How does a small protein hold on to a helical surface where oily and charged side chains lie side by side? Burying leucine, valine and phenylalanine releases water, but a charged group stripped of its water needs a partner in return. That is the problem posed by our target, a BTB domain-containing protein from the Pooideae grasses.

Here is the target: MSSSGAHQAGGQSSRSASPITADWSSGHLHLKIHGYSGTTNLPTGQFSSDYFSLGGHRWRVDYYPNGVRADVADYISLCLVLAQDAPPPVKVQCELSLVSESGEEHVVPPVAWAWVDTFFSPYGRLCCSRRAVLEASKHLGPDGSLTIRCDVIKKFAPEEIAAFVPVHPSDLARNLGELLETGKGADVVFEVGGKTFAAHRCVLAALSSVFAAELFGPMKESNTAPGVVRIPDMDPEVFKALLHFAYTGSLPEIPKERESMAFQHLLVAADRYKMERLKLICEQKLCEHIDRDTVASIFAVAGQHHCAGLKKACFRFVDCPENLVALLGSDSFKHLIRSCPDLVSELVELVAKAMKP

And here is the starting minibinder, 87 residues long: MMSIEEKLEKALRFLAEFQILREEYRDKVEGRIQFIRTDGTRKFVVEFSGEEEVFETLRKILEKFNIEFYQNDDGKIIFVFPPYEED

Predicted starting complex, target first:
């Protein structure tokens, strides 16, 4: 029946004889279309009101007695247009309504379009009503006029309001990191390679099902002195990085010259404790460290710890004859083929498959 | 008999030399290399077509690695890869 939507305002036509006048009635702006019945026979397809001020901005209404296009010629159309030239765009709550002059609004309810929109010149908001339906209603005045009520209220963007109370970024990671560093409330001590680390069972159990089983399972309650857990076969610096990640979600700085070996060891530790996100971070970092000197050891780690993406990266590196020859001549490869023949068999198949055109 | 280690190393060394051949002669190998997996095995049947000078080099590589081959009626060199049974 009626509709509204965004529309680019039409080009300026002659304004020497506009049938639309503005009037302030009952505390609202009313636009009156004089001689409504005759406007459909006029030679122009668009009429503009004079500019008026509402909501702190200047506006006009463009009236299209025969629609904005030929395919909507059975509609009248109204377009609310912002007359302001200067930026920025204006966000407003708007209502246009067709109202009865009789004042019997409970008997003849207004036809209304209400929206919140952002206006900029020359674009306007289009509203339309089917002419036959409008003419069958009682909105036409006794003098053959049609009355439009306009209401415009400026709106503020939500981000403007939020700026009054800025919220700093989360400090949860920093606070939990301080908890680890101070050891306050610690209920377990790890012994790793001759060094000790105080920690919190609930934090580790939340991050690792393996720690959950080891720290709260029946087997671990009786294995050592109260609150002491020994971790065999791990570098204390690797365990320290693992703890740091568990509490903060990030890793400490690792010197670049040590990164390849450090991330290989940390990947193994992350796999041991089923810390999947940490394992993936290590895999991603190791992709950056694949070269002729490292590819054999990285490939072995990827195969032994089921790192599909890291294996693929190693394969892409050796899918180059110079790199494959370099691998084959290395002492690392001799160890790899002896210890992981199934992995090397997989490499043979993948290289052969890649030779297809 | 070769150990599994020796078989796997020899297979990879062949693939490295085969890659070098493909790169050296890329304008004369019309992309007519097909590795066709046989059902029930981990083997490929390799079909190779190209110009005669490429066949000469390929034959030398296949003989170096003791890989049996033949030339079919279409003029393609056919061999099985890898050339050994896996355990």
């Amino acid at each position: 029946m009626s509709s509204s939507g965004a529309h680019q305002a039409g080009g300026q036509s002659s304004r020497s004889a506009s049938p639309i006048t503005a009037d302030w009635s009952s505390g609202h702006l009313h636009l009156k279309i004089h001689g409504y019945s005759g406007t459909t026979n006029l030679p122009t397809g668009q009429f503009s009101s004079d500019y008026f001020s509402l909501g702190g901005h200047r506006w006009r209404v463009d009236y299209y007695p025969n629609g904005v296009r030929a395919d909507v010629a059975d509609y009248i159309s109204l377009c609310l247009v912002l007359a302001q030239d200067a930026p920025p765009p204006v966000k407003v709550q708007c209502e246009l309504s067709l109202v009865s002059e009789s004042g019997e609004e409970h008997v003849v309810p207004p036809v209304a379009w209400a929206w919140v929109d952002t206006f900029f010149s020359p674009y306007g908001r289009l509203c339309c009503s089917r002419r036959a339906v409008l003419e069958a209603s009682k909105h036409l005045g006794p003098d053959g006029s049609l009355t439009i009520r306009c209401d415009v209220i400026k709106k503020f963007a939500p981000e403007e309001i939020a700026a009054f109370v800025p919220v700093h970024p989360s400090d949860l990671a920093r606070n939990l990191g301080e908890l680890l560093e101070t050891g306050k409330g610690a209920d377990v001590v790890f012994e790793v390679g001759g060094k000790t680390f105080a920690a919190h069972r609930c934090v580790l159990a939340a991050l690792s099902s393996v720690f959950a089983a080891e720290l709260f399972g029946p087997m671990k309650e009786s294995n050592t002195a109260p609150g002491v857990v020994r971790i065999p076969d791990m570098d204390p610096e690797v365990f320290k990085a693992l703890l740091h990640f568990a509490y903060t979600g990030s890793l400490p700085e690792i010197p670049k010259e040590r990164e390849s070996m450090a991330f290989q060891h940390l990947l193994v530790a992350a796999d041991r404790y089923k810390m999947e996100r940490l394992k993936l971070i290590c895999e991603q970092k190791l992709c950056e460290h694949i070269d002729r000197d490292t590819v054999a050891s990285i490939f072995a780690v990827a195969g032994q710890h089921h790192c599909a993406g890291l294996k693929k990266a190693c394969f892409r590196f050796v899918d180059c004859p110079e790199n494959l020859v370099a691998l084959l001549g290395s002492d690392s490869f001799k160890h790899l083929i002896r210890s992981c023949p199934d992995l090397v068999s997989e490499l043979v198949e993948l290289v052969a498959k890649a030779m297809k055109p | 008999m070769m150990s599994i280690e020796e078989k796997l190393e020899k297979a990879l060394r062949f693939l490295a030399e085969f890659q070098i051949l493909r790169e050296e002669y890329r304008d004369k190998v019309e992309g007519r290399i097909q590795f066709i997996r046989t059902d029930g095995t981990r083997k490929f049947v390799v079909e190779f077509s190209g110009e005669e000078e490429v066949f000469e080099t390929l034959r030398k590589i296949l003989e170096k690695f003791n890989i049996e081959f033949y030339q079919n009626d279409d003029g393609k060199i056919i061999f099985v890869f890898p050339p050994y049974e896996e355990d």

Nothing here was measured; every structure and every effect on binding is a computed prediction. The binder lays its first helix along the site, with strands and a loop alongside. Residues numbered above 300 belong to the target, and all others to the binder. Each trial mutates the best design so far, the parent.

What does L8I/E9M/R37K/E86D do to binding? On the first helix, Leu8 lies against Ile337, Pro341, Val344 and Ser345, and Glu9 against Phe333. Arg37, on a strand, pairs with Glu349, while Glu86, in a loop, grazes Ser345. Predicted binding weakens sharply, and the starting design stays. No reliable arrangement of the complex emerges, so we cannot tell which mutation is responsible, however conservative some of them look.

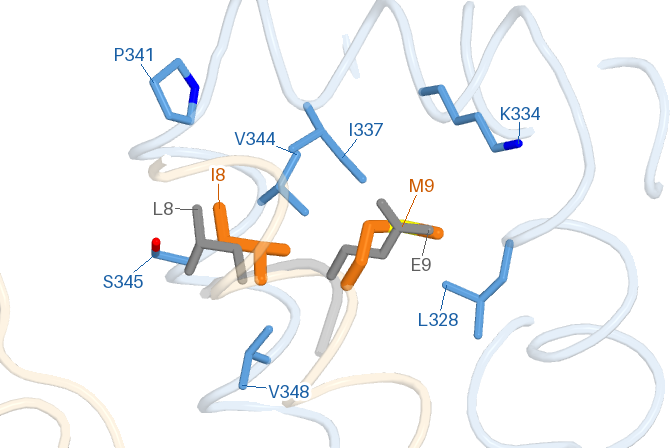
L8I and E9M, old side chains in gray and new in orange, with target residues including Ile337, Pro341 and Val344 in blue. In every panel, a dashed line is a polar contact in that particular model; the discussion ignores those that don't recur across predictions.

A colleague thinks A16L/F18L/R22L/F35E will be predicted to bind more poorly than the parent; would you agree? In the helix, Ala16 touches Leu324, and Phe18 and Arg22 touch Met355, the arginine also hydrogen bonding to its backbone. Phe35, on the first strand, covers Ala352 and Met355. The prediction sides with our colleague, by a wide margin, and we keep the parent. The variant finds no convincing placement, perhaps because so much changes around Met355 at once.

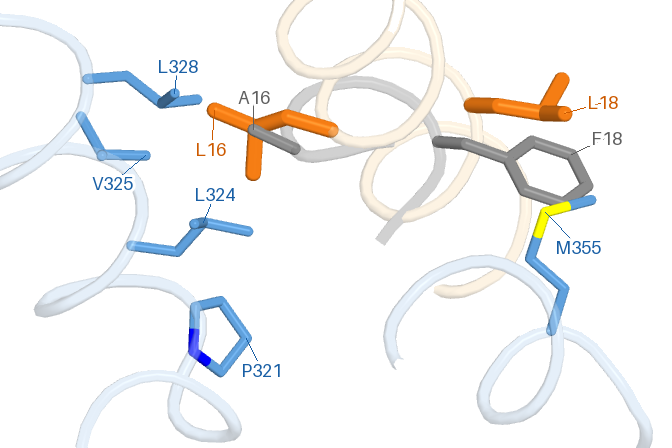
A16L and F18L, shown with the target's Leu324, Leu328 and Met355.

How does I4R alter recognition of the target? Ile4, near the start of the helix, makes no lasting contact. Recognition is predicted to improve, and this variant becomes the parent. Arg4 rests against Pro341 and forms a salt bridge with Asp342. Arginine probably suits this edge because its long stem can lie on the proline ring while its charged tip reaches the acid.

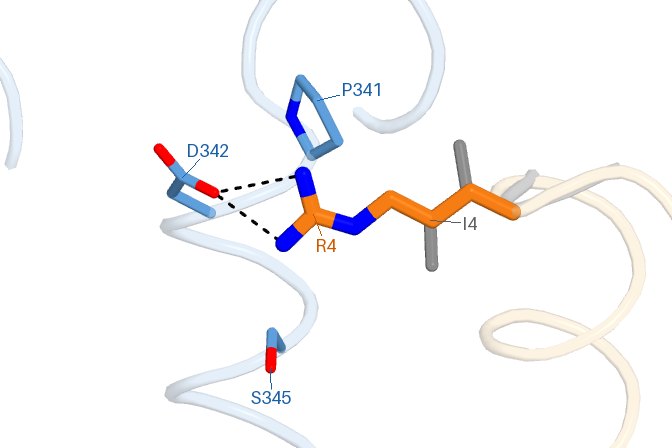
I4R, shown with the target's Pro341, Asp342 and Ser345.

What happens to binding with E23R/V29L/I33V/F48Y? Glu23, in the helix, touches Pro321 and sits near the like charge of Glu322. Ile33, on the first strand, brushes Met355 and Pro357; Val29 and Phe48 have no steady partners. Modelled binding strengthens, and all four mutations pass into the new parent. Arg23 forms a salt bridge with Glu322, Val33 settles against Met355, and Leu29 and Tyr48 stay out of the interface. Turning repulsion into attraction is a plausible explanation, though the trial does not isolate it.

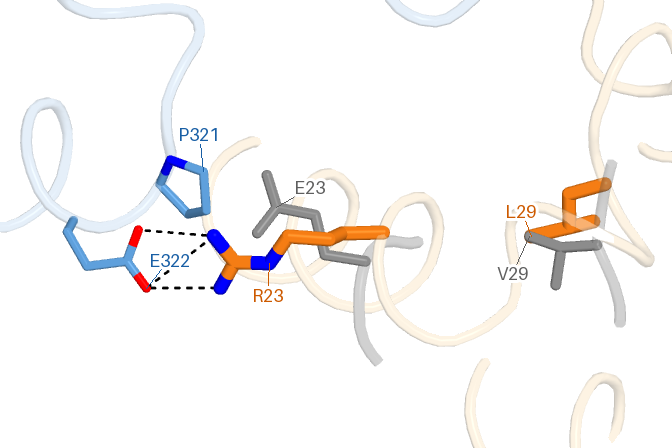
E23R and V29L, shown with the target's Pro321 and Glu322.

Is a colleague right to expect tighter predicted binding from E9D/A11N/R22Y/R37M? Glu9 touches Phe333, Ala11 touches Val348, and Arg37 pairs with Glu349. In this parent, Arg22 pairs with Asp319, bonds to the Ala354 backbone and leans on Met355. No, computed binding is far weaker, so the parent stands. Asp9 only skims Phe333 and Ile337, Asn11 remains on Val348, Tyr22 lies against Pro357, and Met37 against Lys353. Both arginine salt bridges are gone, as is the hydrogen bond from Gln19 to Asp319, and these losses may add up.

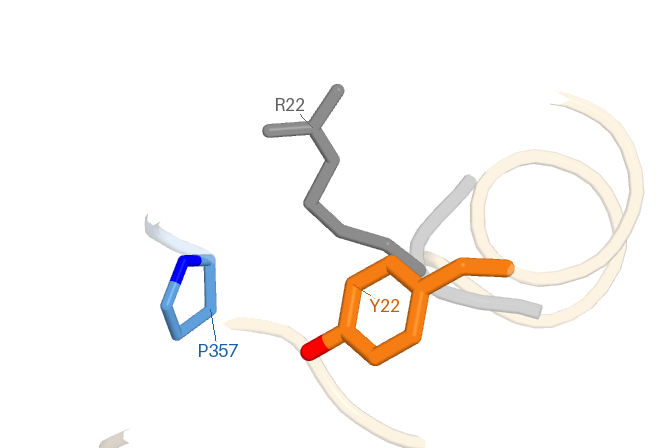
R22Y, with the old binder laid onto the new pose, beside the target's Pro357.

How does Y84E affect recognition? Tyr84 sits in a loop near the binder's end, with no regular hold on the target. Predicted recognition worsens, and the mutation is dropped. Glu84 makes no steady contact either, though the distant Arg22 loses its bond to the Ala354 backbone. The local contacts do not explain this result.

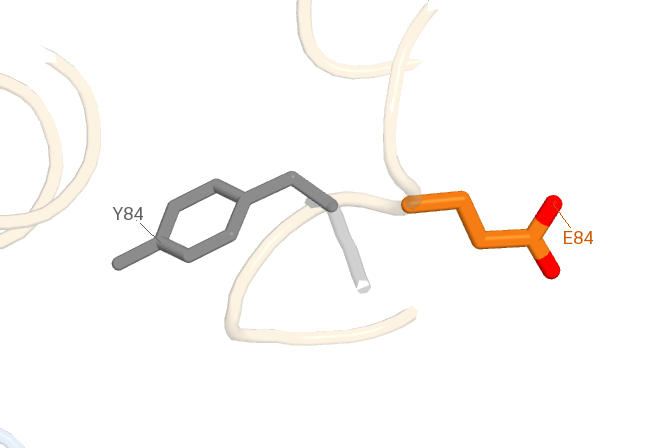
Y84E, with no target residue near enough to be drawn.

What does Q19K do to binding? From the helix, Gln19 hydrogen bonds to Asp319 and fits against it, Pro321 and Met355. Binding is predicted to weaken, leaving the parent in place. Lys19 gains a salt bridge with Asp319, bonds to its backbone and still touches Pro321, but leaves Met355. A new ion pair need not be a gain: burying a charge is costly, and a neutral amide may fit this spot better.

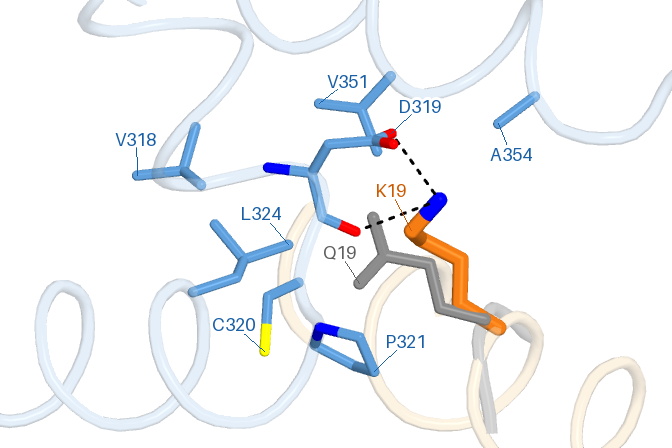
Q19K, shown with the target's Asp319, Pro321 and Val351.

Is F35E alone predicted to bind more poorly than the parent, as a colleague suspects? Here Phe35 reaches from its strand onto Ala352 and Lys353. Yes, modelled binding is weaker, and we keep phenylalanine. Glu35 turns to Lys356 and forms a salt bridge, while Gln19 loses its hydrogen bond to Asp319. An exposed ion pair seems a poor exchange for a ring covering nonpolar surface.

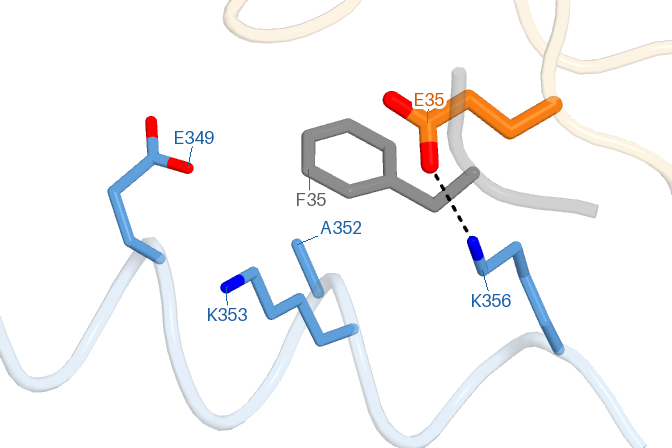
F35E, shown with the target's Ala352, Lys353 and Lys356.

How does R4V/E9R/R22M/R32H change recognition? Arg4 engages Pro341 and Asp342, Glu9 touches Phe333, and Arg22 holds Asp319, Ala354 and Met355. Arg32, in a loop, just reaches Pro357. Computed recognition is much worse, and the parent is retained. There is no trustworthy complex to inspect. Neither valine nor methionine can form the salt bridge it replaces, which may matter, but the blame cannot be divided.

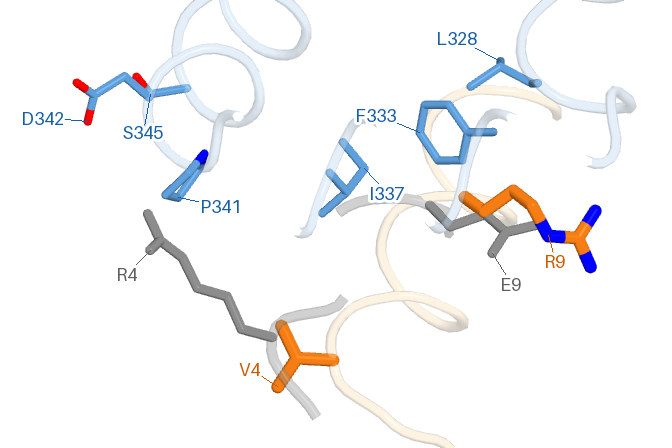
E9R and R4V, shown with the target's Phe333, Pro341 and Asp342.

What does L12A do to binding? Leu12 points from the helix into a hollow lined by Leu328, Phe333, Leu347 and Val348. Predicted binding falls steeply, so leucine stays. Ala12 reaches only Leu328; farther along, Gln19 gains a bond to the Asp319 backbone and Arg22 loses its bond to Ala354. A methyl group probably leaves too much of this oily hollow empty.

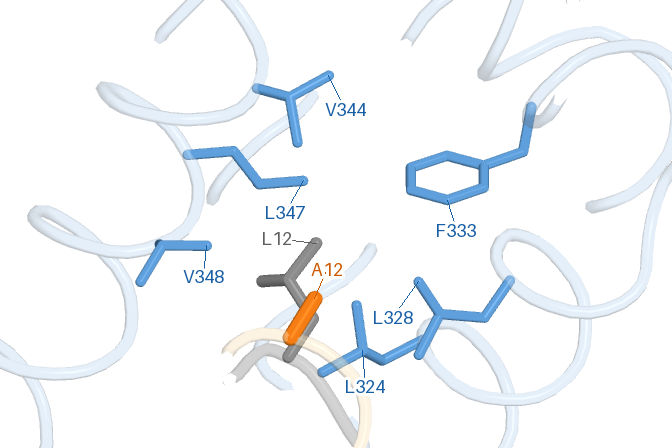
L12A, shown with the target's Leu328, Phe333, Leu347 and Val348.

A colleague believes Q19V will be predicted to bind better than the parent; what is your opinion? Recall that Gln19 bonds to Asp319 and also touches Pro321 and Met355. The prediction disagrees: modelled binding is far weaker, and the variant is set aside. Val19 keeps only Pro321. Lysine, which retains reach and can donate hydrogen bonds, cost less, so this position seems to need both length and a polar tip.

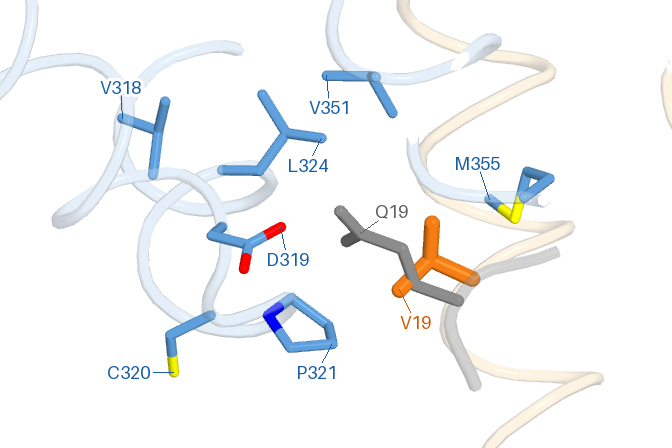
Q19V, shown with the target's Asp319, Pro321 and Met355.

How does R22K/R32K/F44Y/P82D alter recognition? Arg22 holds Asp319, Ala354 and Met355, and Phe44, on the second strand, covers Ala352 and Met355. In the loops, Arg32 grazes Pro357 and Pro82 grazes Val348. Modelled recognition worsens, and the parent remains. Lys22 loses the salt bridge and backbone bond, while Lys32 and Asp82 make no stable contact. Tyr44 keeps Ala352 and, like Tyr84, gains a hydrogen bond to Glu349, but Phe81 leaves Val348 and Ala352. The new bonds apparently cannot repay these losses.

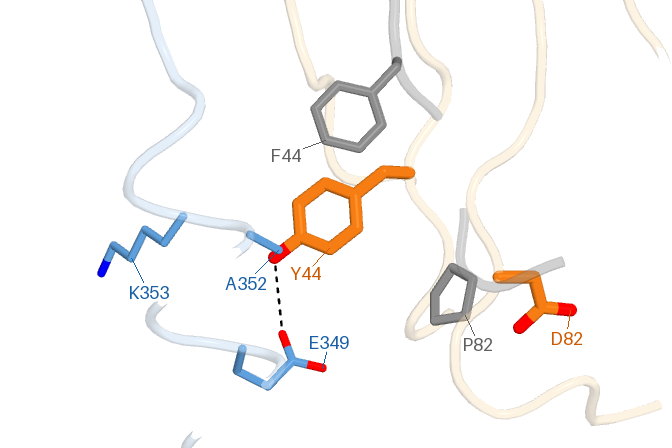
F44Y and P82D, with the old binder laid onto the new pose, beside the target's Glu349, Ala352 and Lys353.

What does L12R do to binding? Leu12, remember, sits among Leu328, Phe333, Leu347 and Val348. Binding is predicted to weaken greatly, and again we keep leucine. No dependable complex is found. Arginine would presumably bury a charge with no acid to meet it; together with alanine, it suggests that this hollow needs bulk that is also nonpolar.

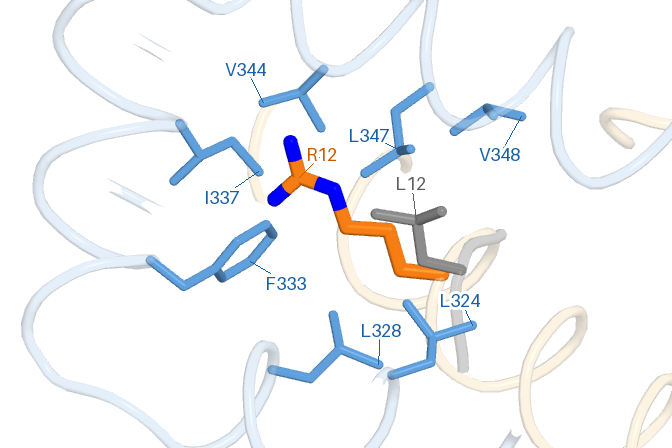
L12R, with the variant laid onto the earlier design's pose, among the target's Leu328, Phe333, Leu347 and Val348.

Is it true, as a colleague claims, that L8F/R23Q/V33L/E86K is predicted to bind more poorly? Leu8 spans Ile337, Pro341, Val344 and Ser345; Arg23 pairs with Glu322; Val33 touches Met355; and Glu86 now hydrogen bonds to Ser345. Yes, computed binding is weaker, and the parent is unchanged. Phe8 keeps only Val344 and Ser345, Gln23 trades the salt bridge for contact with Pro321, Leu33 loses Met355, and Lys86 pairs with Glu349. The whole binder shifts, taking Arg4 off Pro341 and Leu15 off Val348. The larger ring may unseat the helix, though any of the mutations could contribute.

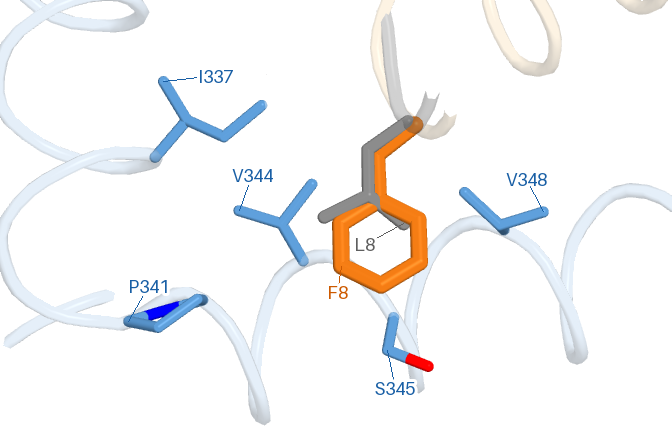
L8F, shown with the target's Ile337, Pro341, Val344 and Ser345.

How does R4L/Q19K/E85Q/E86K affect recognition? Arg4 engages Pro341 and Asp342, Gln19 bonds to Asp319, Glu86 bonds to Ser345, and its loop neighbour Glu85 has no steady partner. Predicted recognition worsens, so none is carried forward. Leu4 scarcely reaches Pro341, and Gln85 and Lys86 hold nothing. Lys19 again pairs with Asp319, this time keeping Met355, while Arg22 loses its backbone bond. Q19K was unfavorable alone, and giving up the Asp342 salt bridge probably does not help.

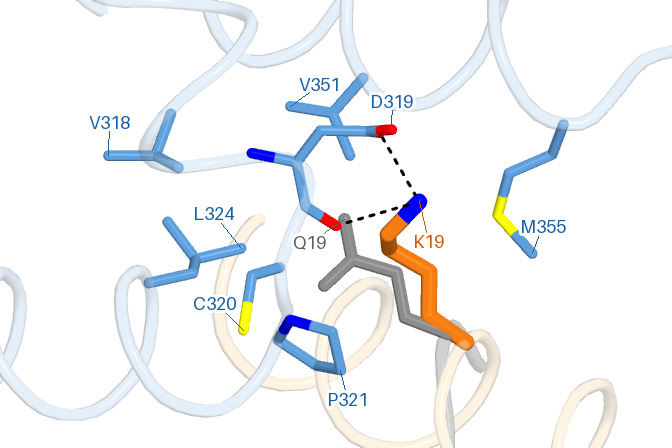
Q19K, shown with the target's Asp319, Pro321 and Met355.

What does A16L/F35K/R37E/F81L do to binding? Ala16 touches Leu324, Phe35 covers Ala352 and Lys353, Arg37 pairs with Glu349, and Phe81 reaches from its loop onto Val348 and Ala352. Modelled binding weakens greatly, and the parent holds. Leu16 spreads over Pro321, Leu324, Val325 and Leu328, and Lys35 bonds to the Ala352 backbone, but Glu37 and Leu81 disengage. Leu8 also loses Val344, and Ala11 loses Val348. Extra packing in one place apparently cannot offset losses across the interface, though A16L was never tried alone.

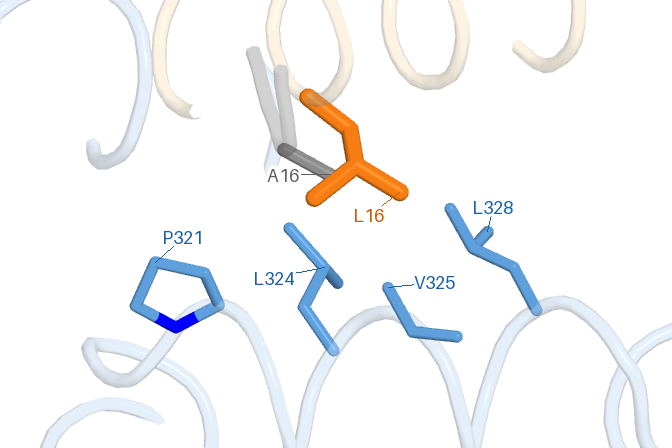
A16L, shown with the target's Pro321, Leu324, Val325 and Leu328.

The best design is therefore the one carrying I4R/E23R/V29L/I33V/F48Y, predicted to bind far better than the start, with a confidently modelled interface.

Its sequence is: MMSREEKLEKALRFLAEFQILRREYRDKLEGRVQFIRTDGTRKFVVEYSGEEEVFETLRKILEKFNIEFYQNDDGKIIFVFPPYEED

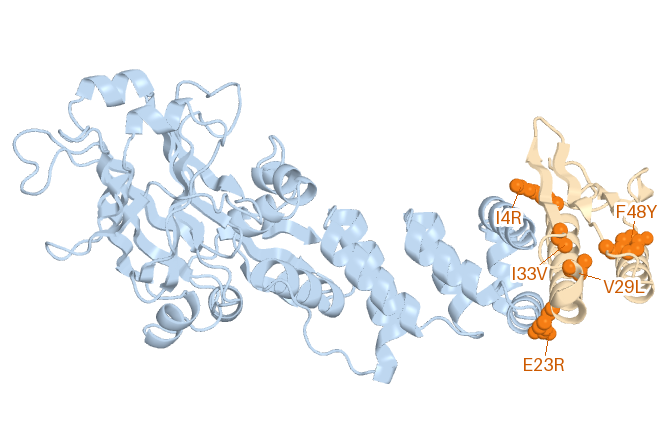
The final complex, target in pale blue and binder in pale orange, with side chains that differ from the start as orange spheres.

So what does this target want? The predictions favor a helix with a nonpolar middle: above all Leu12 in the hollow by Leu328, Phe333, Leu347 and Val348, flanked by Leu8 and Leu15. They favor a ring at binder position 35 over Ala352, where Phe44 and Phe81 also lie, and a long, neutral hydrogen-bonding side chain, glutamine, at position 19 beside Asp319.

Around the rim, they favor arginines facing the target's acids: Arg4 at Asp342, Arg22 at Asp319, Arg23 at Glu322 and Arg37 at Glu349, although only Arg4 was tested by itself. They argue against shrinking or charging position 12, putting valine or lysine at position 19, and trading the ring at position 35 for a salt bridge. In these models, added charge pays at the edge, where it displaces no good contact.